Antibody mutations against a bacterial four helix bundle protein

This site on a bacterial four helix bundle protein poses a problem of mixed chemistry. Leucines and isoleucines lie among lysines, arginines and glutamates, so a binder must cover greasy surface while accommodating charges that prefer water.

Target sequence: MQDFTRLVIWQRSHLLTLNIYRISKKFPKVESMALTYQIGKAAYSIPTNIAGGCERKTTPQLKSFLNIAAGSAAELHYQLILFKDLLYLPRAISEELIQEILEIKK

Starting antibody Fv: VH: QITLKESGPTLVKPTQTLTLTCTFSGFSLDTFFVSISWIRQPPGKALEWLALIDQNDNKHNNPSLKSRLTVTKDTSKNQVVLTMTNMDPVDTATYYCARQDLLEDDFYWGQGTLVTVSS VL: DIQMTQSPSSLSTSVGDRVTITCRASQGINIFLAWYQQKPGKAPKLLIYEASSLKSGVASRFSGSGSGTDFTFTISSLQPEDVATYFCQQNSEPLLTFGQGTKLEIK

Modelled complex:
């Protein structure tokens, strides 16, 4: 059993999740609840599955959780591209978040 | 408290290279959505954005000046350095560094430093 | 890049009057526009961010509105200390651009 809070990838994905929730406050008010829910869920799934994988006893079980985390990262990546193209966020914010997702995906 | 201070020469001769240092405190440039911009204002004229550098070392330079500008950072020293080559009298301006947090509405400007370009 | 066109370039009016300044962007910038006040020899001071949100510590007589390409800055009742140059700034795209400024004076 690994202490997931010491893992760099968990620490980065946790910080990314916090920043996704911070940016959700800038979404257009008419879409705020739906957009916040979808992007928030994609974001927190990453560190959640990393943590869940650390409780697994076998390498195949760990890989299963990490594959789910990777899928959530890809979903979040697309949502940020979409929000950048829709001008829901300043371009600099969107680009910085996308860059961090790419680093987490490695 | 967040502070920024511009330092460097106040008089530069034409064709010389200007090097300005922004020394900051009260925040880290390793923080998401925090960036430092260099902005200048010629006497009596509008502000002109020169360059920006963020926590990932992403750089955005004013395209009209792009070949003349270099921005670097040293997060261990809390410094950002602007280098501008081939100075001309039209580059005489007050040069500011400014910290921007795109999410927290934190806009902090340095005092500015007047740089005069003349023989 | 995004050009910001501000009007009027100067304005002279009386204490207590309502002041209105407009800013137009060359392309849509959503609400990502800020309004600044600058007094001679001083760095600019942020008043309004995200088109309409008042910066903490800024007097309530200042307000902003608009989205897309057309934005308005208003001083509801001009005070003597409001004599300054005002300008808008877009922050939708990394090449930050500024309006040319409006010099506000009291008659």
């Amino acid at each position: 059993m690994q202490d997931f809070t010491r893992l760099v990838i968990w620490q980065r994905s946790h910080l990314l999740t916090l920043n996704i929730y911070r940016i959700s406050k800038k979404f257009p008010k008419v879409e705020s609840m739906a957009l916040t829910y979808q992007i928030g869920k994609a974001a927190y799934s990453i560190p959640t599955n990393i943590a869940g994988g650390c409780e697994r006893k076998t390498t195949p079980q760990l890989k299963s959780f990490l594959n789910i985390a990777a899928g959530s990262a890809a979903e979040l990546h697309y949502q940020l591209i979409l929000f950048k193209d829709l001008l829901y966020l300043p371009r600099a914010i969107s680009e910085e978040l996308i860059q961090e997702i790419l680093e987490i995906k490695k | 408290q967040i502070t920024l201070k511009e330092s460097g020469p106040t008089l530069v001769k034409p064709t010389q290279t200007l090097t300005l240092t922004c020394t900051f405190s009260g925040f880290s440039l390793d923080t998401f959505f925090v960036s430092i911009s260099w902005i200048r204002q010629p006497p009596g004229k509008a502000l002109e954005w020169l360059a920006l550098i963020d926590q990932n070392d992403n750089k955005h330079n004013n395209p009209s000046l792009k070949s003349r500008l270099t921005v670097t950072k040293d997060t261990s020293k809390n410094q950002v350095v602007l280098t501008m080559t081939n100075m001309d009298p039209v580059d005489t301006a007050t040069y500011y560094c400014a910290r921007q947090d795109l999410l927290e509405d934190d806009f902090y400007w340095g005092q500015g430093t007047l740089v005069t370009v003349s023989s | 890049d995004i050009q910001m066109t501000q009007s009027p370039s100067s304005l002279s009016t009386s204490v207590g009057d309502r002041v209105t300044i407009t800013c137009r962007a060359s392309q849509g910038i959503n609400i990502f526009l800020a309004w600044y006040q600058q007094k001679p020899g001083k760095a600019p001071k942020l008043l309004i961010y995200e088109a309409s949100s008042l910066k903490s510590g800024v007097a309530s007589r200042f307000s902003g509105s608009g989205s897309g390409t057309d934005f308005t800055f208003t001083i509801s009742s001009l005070q003597p200390e409001d004599v300054a140059t005002y300008f808008c700034q877009q922050n939708s795209e990394p090449l930050l651009t500024f309006g040319q400024g409006t010099k506000l004076e009291i008659k």

All structures and binding outcomes here are computed predictions, not laboratory measurements. Numbering runs sequentially along each chain. Each round is compared with the incumbent, the best design so far, and only improvements are carried forward.

Round 1. How would binding shift on mutating heavy-chain Leu103 to Asp?

Prediction: It would likely weaken. Leucine rests against target Arg22, Ile23, Lys26 and Ile93, whereas the aspartate variant cannot be placed reliably. Despite the positive residues nearby, burying a carboxylate beside isoleucines is probably costly.

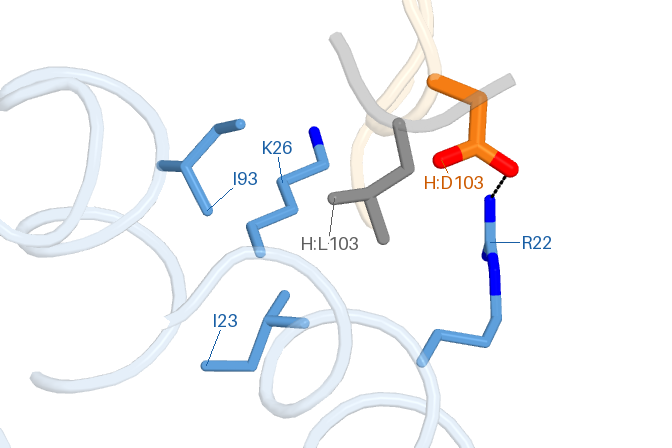
Heavy-chain Leu103 to Asp near target Arg22, Ile23, Lys26 and Ile93, with the old side chain gray, the new orange and target residues blue. The close-ups each come from a single predicted structure, whose polar contacts are dashed; the text goes by what most predictions agree on, which may be fewer bonds.

Round 2. Is heavy-chain Phe33 to Tyr likely to hurt the interaction?

Prediction: Yes, it likely hurts. Phenylalanine nestles among target Asn19, Ile23, Ile93 and Leu97 and makes a backbone hydrogen bond to Glu96. The tyrosine variant has no dependable modelled arrangement; this mostly nonpolar patch may lack room or a partner for its hydroxyl.

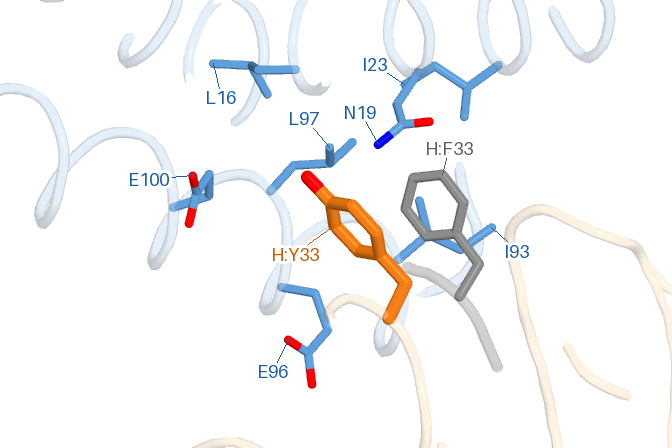
Heavy-chain Phe33 to Tyr near target Asn19, Ile23, Ile93 and Leu97.

Round 3. Is heavy-chain Phe32 to Trp with Leu103 to Ile a neutral change?

Prediction: No, it should be beneficial, and the pair enters the incumbent. Tryptophan keeps the ring contacts with target Asn19, Glu96, Leu97 and Glu100 but leaves Leu15, while isoleucine loses target Lys26. The larger ring may cover more surface, though this round cannot separate the mutations.

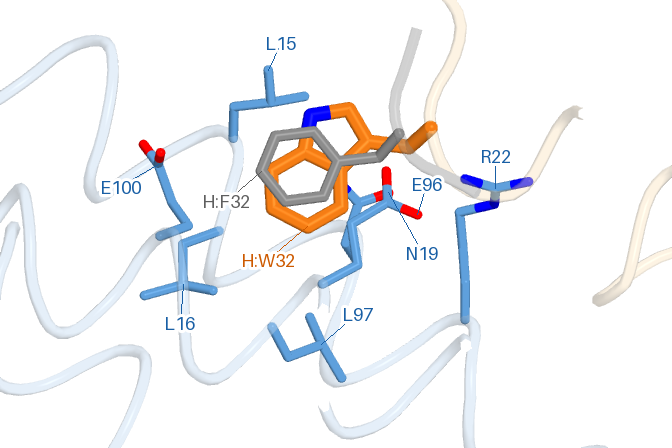
Heavy-chain Phe32 to Trp near target Asn19, Glu96, Leu97 and Glu100.

Round 4. Would reverting heavy-chain Ile103 to Leu be preferred over the incumbent?

Prediction: No, neither is expected to bind better, so isoleucine stays. Both meet target Arg22, Ile23 and Ile93, and leucine also reaches Lys26. Their equivalence points to heavy-chain Trp32 as the source of the previous gain.

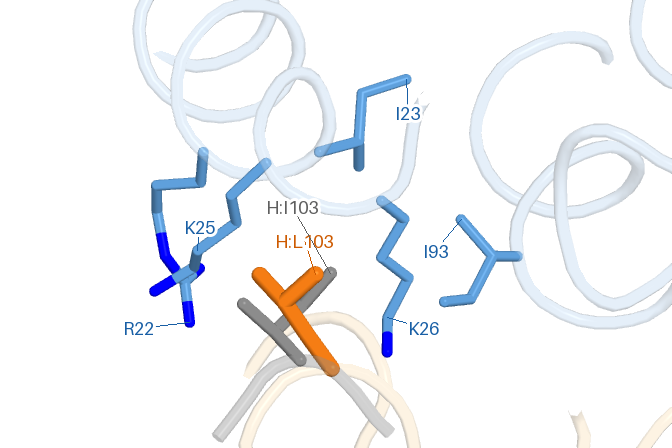
Heavy-chain Ile103 to Leu near target Arg22, Ile23, Lys26 and Ile93.

Round 5. Imagine changing only light-chain Leu95 to Glu. How would affinity compare?

Prediction: Modelled affinity is higher, and the glutamate is kept. Neither side chain touches the target consistently from this position in CDR-L3, so the contacts do not explain the gain.

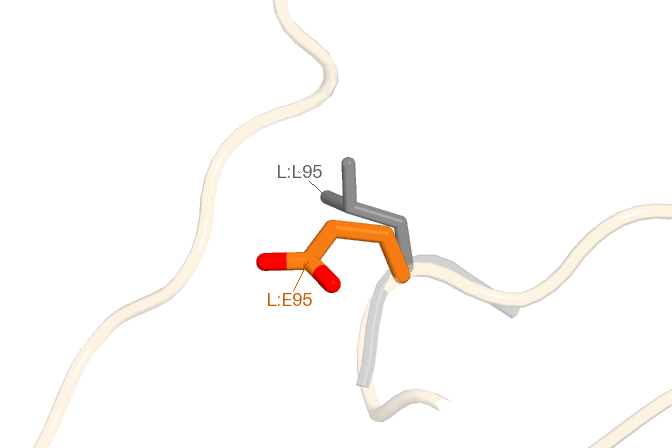
Light-chain Leu95 to Glu, with no target residue close enough to draw.

Round 6. How would binding shift with heavy-chain Trp32 to Phe, Gln55 to Arg, Ile103 to Leu and Phe107 to Thr?

Prediction: It would probably not shift. Arg55 turns a marginal contact with target Glu96 into a salt bridge, Phe32 trades target Leu97 for Leu15, and Leu103 makes a backbone hydrogen bond to target Lys26. Position 107 has no lasting contact either way. The effects may be small or may cancel.

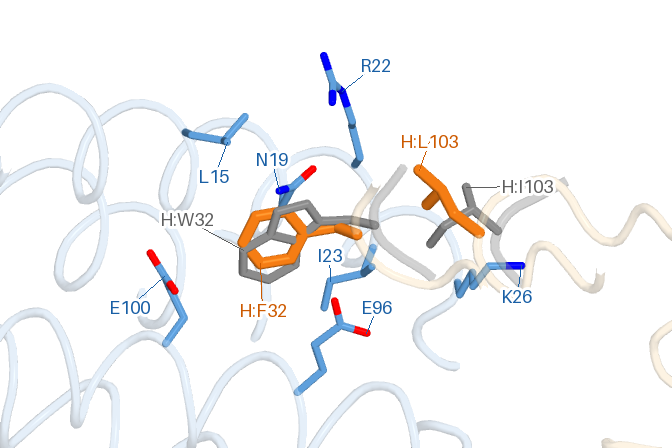
Heavy-chain Trp32 to Phe and Ile103 to Leu near target Leu15, Asn19, Ile23, Lys26 and Glu96.

Round 7. Is heavy-chain Gln55 to His likely to harm binding?

Prediction: No, it probably stays the same. Glutamine only grazes target Glu96, while histidine lies against it and forms a hydrogen bond. That bond may merely replace one with water.

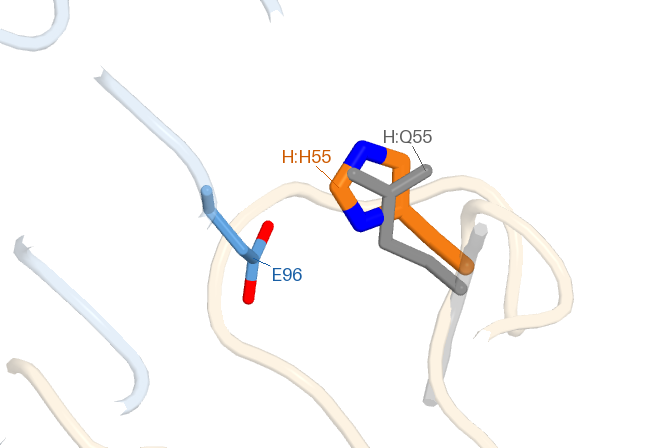
Heavy-chain Gln55 to His near target Glu96.

Round 8. Is it neutral to combine heavy-chain Asp54 to Gly and Asp105 to Asn with light-chain Gly28 to Ala and Pro94 to Thr?

Prediction: Yes, it is computed to be neutral. Heavy-chain Gly54 removes a like charge near target Glu96, but Asn105 gives up a salt bridge to target Lys26. Light-chain Thr94 only brushes target Arg91, Ala92 and Glu95, where proline leans on Arg91, and position 28 still skims target Leu87. Elsewhere, heavy-chain Gln55 and Ile103 gain contacts while Asn58 loses its hydrogen bond to target Gln99. Gains and losses plausibly balance.

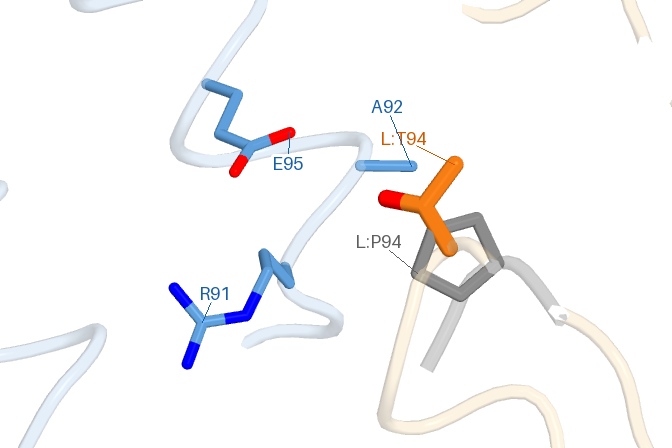
Light-chain Pro94 to Thr near target Arg91, Ala92 and Glu95.

Round 9. Would light-chain Pro94 to Ala be preferred for engaging the target?

Prediction: No, the incumbent is expected to bind better. Alanine loses the contact with target Arg91, although light-chain Phe32 picks up target Leu87. A methyl group seems too small to replace the proline ring's surface.

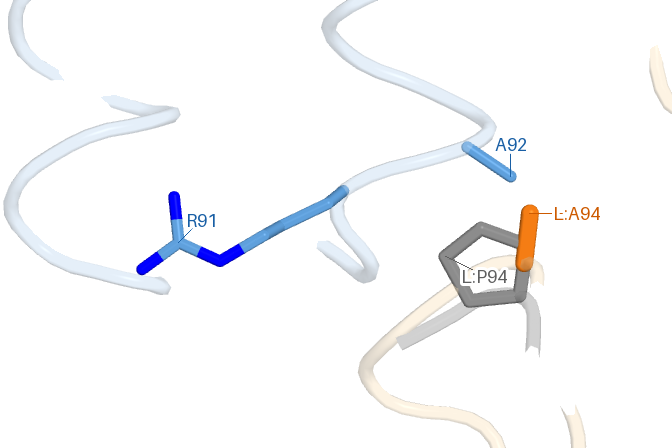
Light-chain Pro94 to Ala near target Arg91 and Ala92.

Round 10. Imagine heavy-chain Asn58 to Tyr together with Asp105 to Phe. How would affinity compare?

Prediction: Computed affinity is lower. Position 58 loses its hydrogen bond to target Gln99, position 105 loses its salt bridge to target Lys26, and both rings scarcely reach the target. A backbone bond to Lys26 also moves from heavy-chain Leu102 to Ile103. Round 8 tolerates similar losses, so poorly accommodated rings or a lack of compensation may matter here.

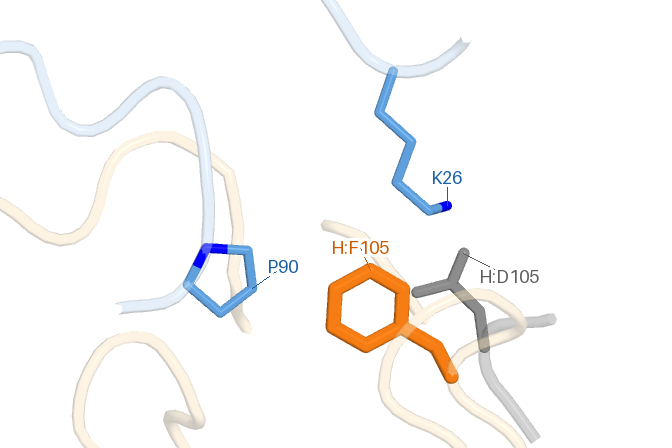
Heavy-chain Asp105 to Phe near target Lys26 and Pro90.

Round 11. How would binding shift with light-chain Asn30 to Asp?

Prediction: It would likely weaken greatly. Asparagine sits against target Leu87 and hydrogen-bonds to its backbone, while aspartate hardly makes contact. The amide probably donates to a backbone carbonyl in this target loop, which a carboxylate cannot do.

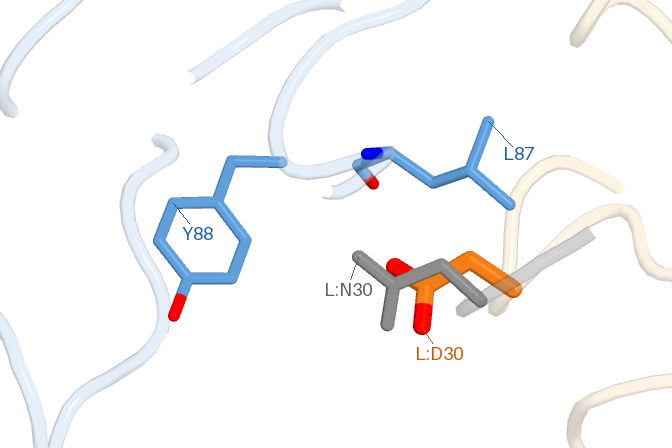
Light-chain Asn30 to Asp near target Leu87 and Tyr88.

Round 12. Is heavy-chain Trp32 to Phe likely to hurt the interaction?

Prediction: No, it probably stays the same, and tryptophan remains. Both rings meet target Asn19, Glu96 and Glu100, with phenylalanine exchanging Leu97 for Leu15. Tryptophan's apparent earlier advantage does not recur in this background.

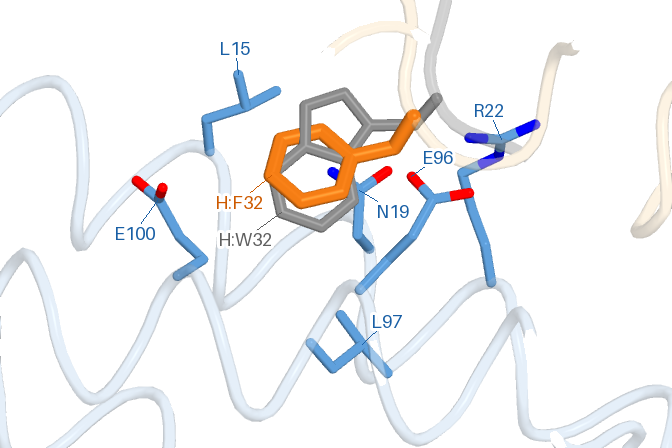
Heavy-chain Trp32 to Phe near target Leu15, Asn19, Glu96, Leu97 and Glu100.

Round 13. Is heavy-chain Leu102 to Trp neutral for binding?

Prediction: No, it should help, and it joins the incumbent. This CDR-H3 residue keeps its backbone bond to target Lys26 and its contact with Ile93, and now extends over Pro90 and Ala92. Heavy-chain Gln55 also settles against target Glu96, and Ile103 against target Ile93. The broad indole probably buries more nonpolar surface.

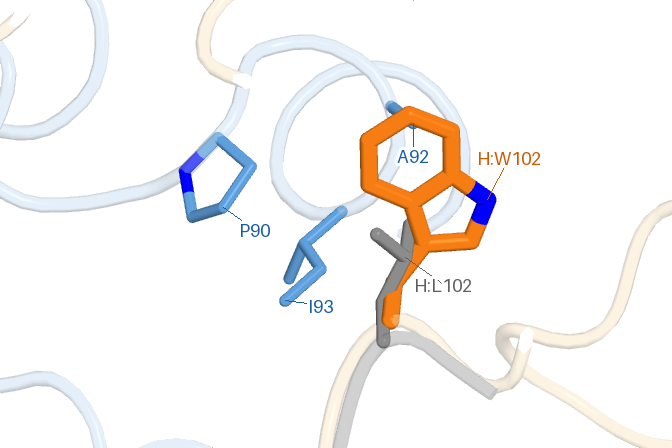
Heavy-chain Leu102 to Trp near target Pro90, Ala92 and Ile93.

Round 14. Would light-chain Ser92 to Ala with Pro94 to Tyr be preferred over the incumbent?

Prediction: No, neither design is modelled to bind better. Light-chain Ala92 preserves the backbone-to-backbone bond with target Arg91 and adds Leu87, while Tyr94 spans target Arg91, Ala92 and Glu95. Light-chain Asn30, Phe32 and Glu50 gain contacts too. However, light-chain Glu95 loses a salt bridge it makes to target Arg91 in the current incumbent, perhaps offsetting the extra packing.

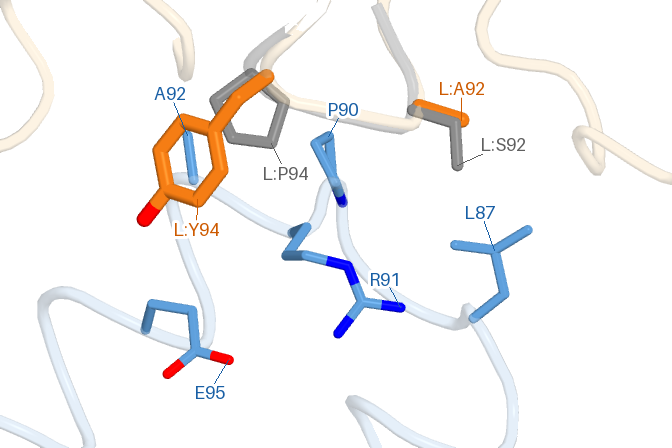
Light-chain Ser92 to Ala and Pro94 to Tyr near target Leu87, Arg91, Ala92 and Glu95.

Round 15. Imagine changing only heavy-chain Trp102 to Ser. How would affinity compare?

Prediction: Expected affinity is lower. Serine retains the backbone bond to target Lys26 and touches Ile93, but leaves Pro90 and Ala92 uncovered. This supports the inference that side-chain reach matters here.

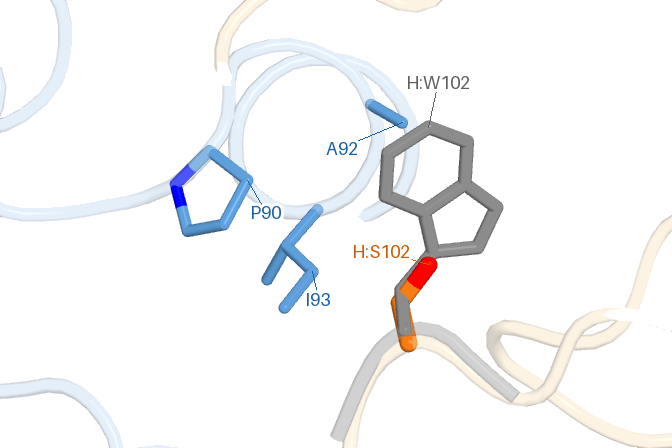
Heavy-chain Trp102 to Ser near target Pro90, Ala92 and Ile93.

Round 16. How would binding shift with heavy-chain Gln55 to Arg, Asn58 to Glu, Gln100 to Met and Ile103 to Leu?

Prediction: It would probably strengthen, and all four are kept. Arg55 replaces a hydrogen bond to target Glu96 with a salt bridge, and Glu58 adds packing to the hydrogen bond with target Gln99. Leu103 extends to target Lys25 and Lys26, making a backbone bond to the latter, while position 100 still lacks stable contact. Heavy-chain Trp32 shifts from target Leu15 to Leu16, Phe33 loses target Arg22, and Trp102 loses target Pro90. No single mutation can take the credit.

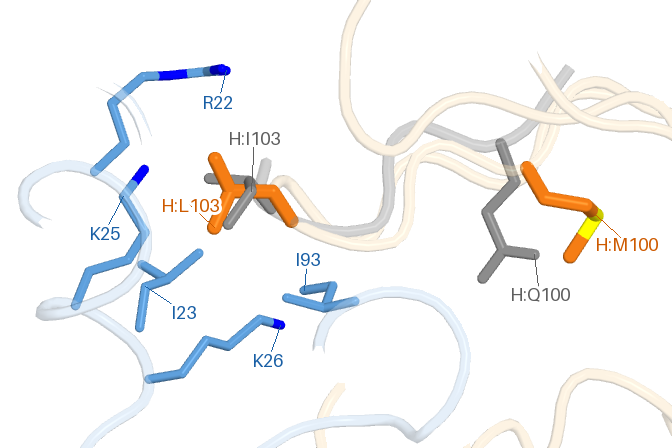
Heavy-chain Ile103 to Leu and Gln100 to Met, shown with target Arg22, Ile23, Lys25, Lys26 and Ile93.

The round 16 design is the best overall and is predicted to bind far better than the start. It carries heavy-chain Trp32, Arg55, Glu58, Met100 and Trp102, plus light-chain Glu95.

Final sequence: VH: QITLKESGPTLVKPTQTLTLTCTFSGFSLDTWFVSISWIRQPPGKALEWLALIDRNDEKHNNPSLKSRLTVTKDTSKNQVVLTMTNMDPVDTATYYCARMDWLEDDFYWGQGTLVTVSS VL: DIQMTQSPSSLSTSVGDRVTITCRASQGINIFLAWYQQKPGKAPKLLIYEASSLKSGVASRFSGSGSGTDFTFTISSLQPEDVATYFCQQNSEPELTFGQGTKLEIK

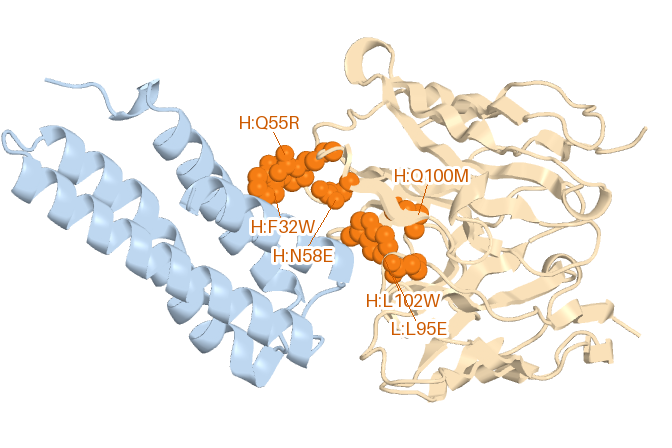
The final complex, with the target pale blue, the binder pale orange and side chains that differ from the start as orange spheres.

Against this target, the predictions favor a hydrophobic heavy-chain core over the helices: Trp or Phe at 32, Phe at 33, Trp at 102 and Leu or Ile at 103. Along the target loop, they favor the amide of light-chain Asn30 and a light-chain residue 94, such as proline, that reaches target Arg91. Light-chain Glu95 is also favored, for uncertain reasons.

At the rim, the best model pairs heavy-chain Glu104 and Asp105 and light-chain Glu50 and Glu93 with the target's Lys25, Lys26 and Arg91. Heavy-chain Arg55 and Glu58 meet target Glu96 and Gln99, though they are favored only as part of a group. The predictions argue against Asp at heavy-chain 103 or light-chain 30, a hydroxyl on heavy-chain Phe33, small residues at heavy-chain 102 or light-chain 94, and aromatic rings at heavy-chain 58 and 105 together.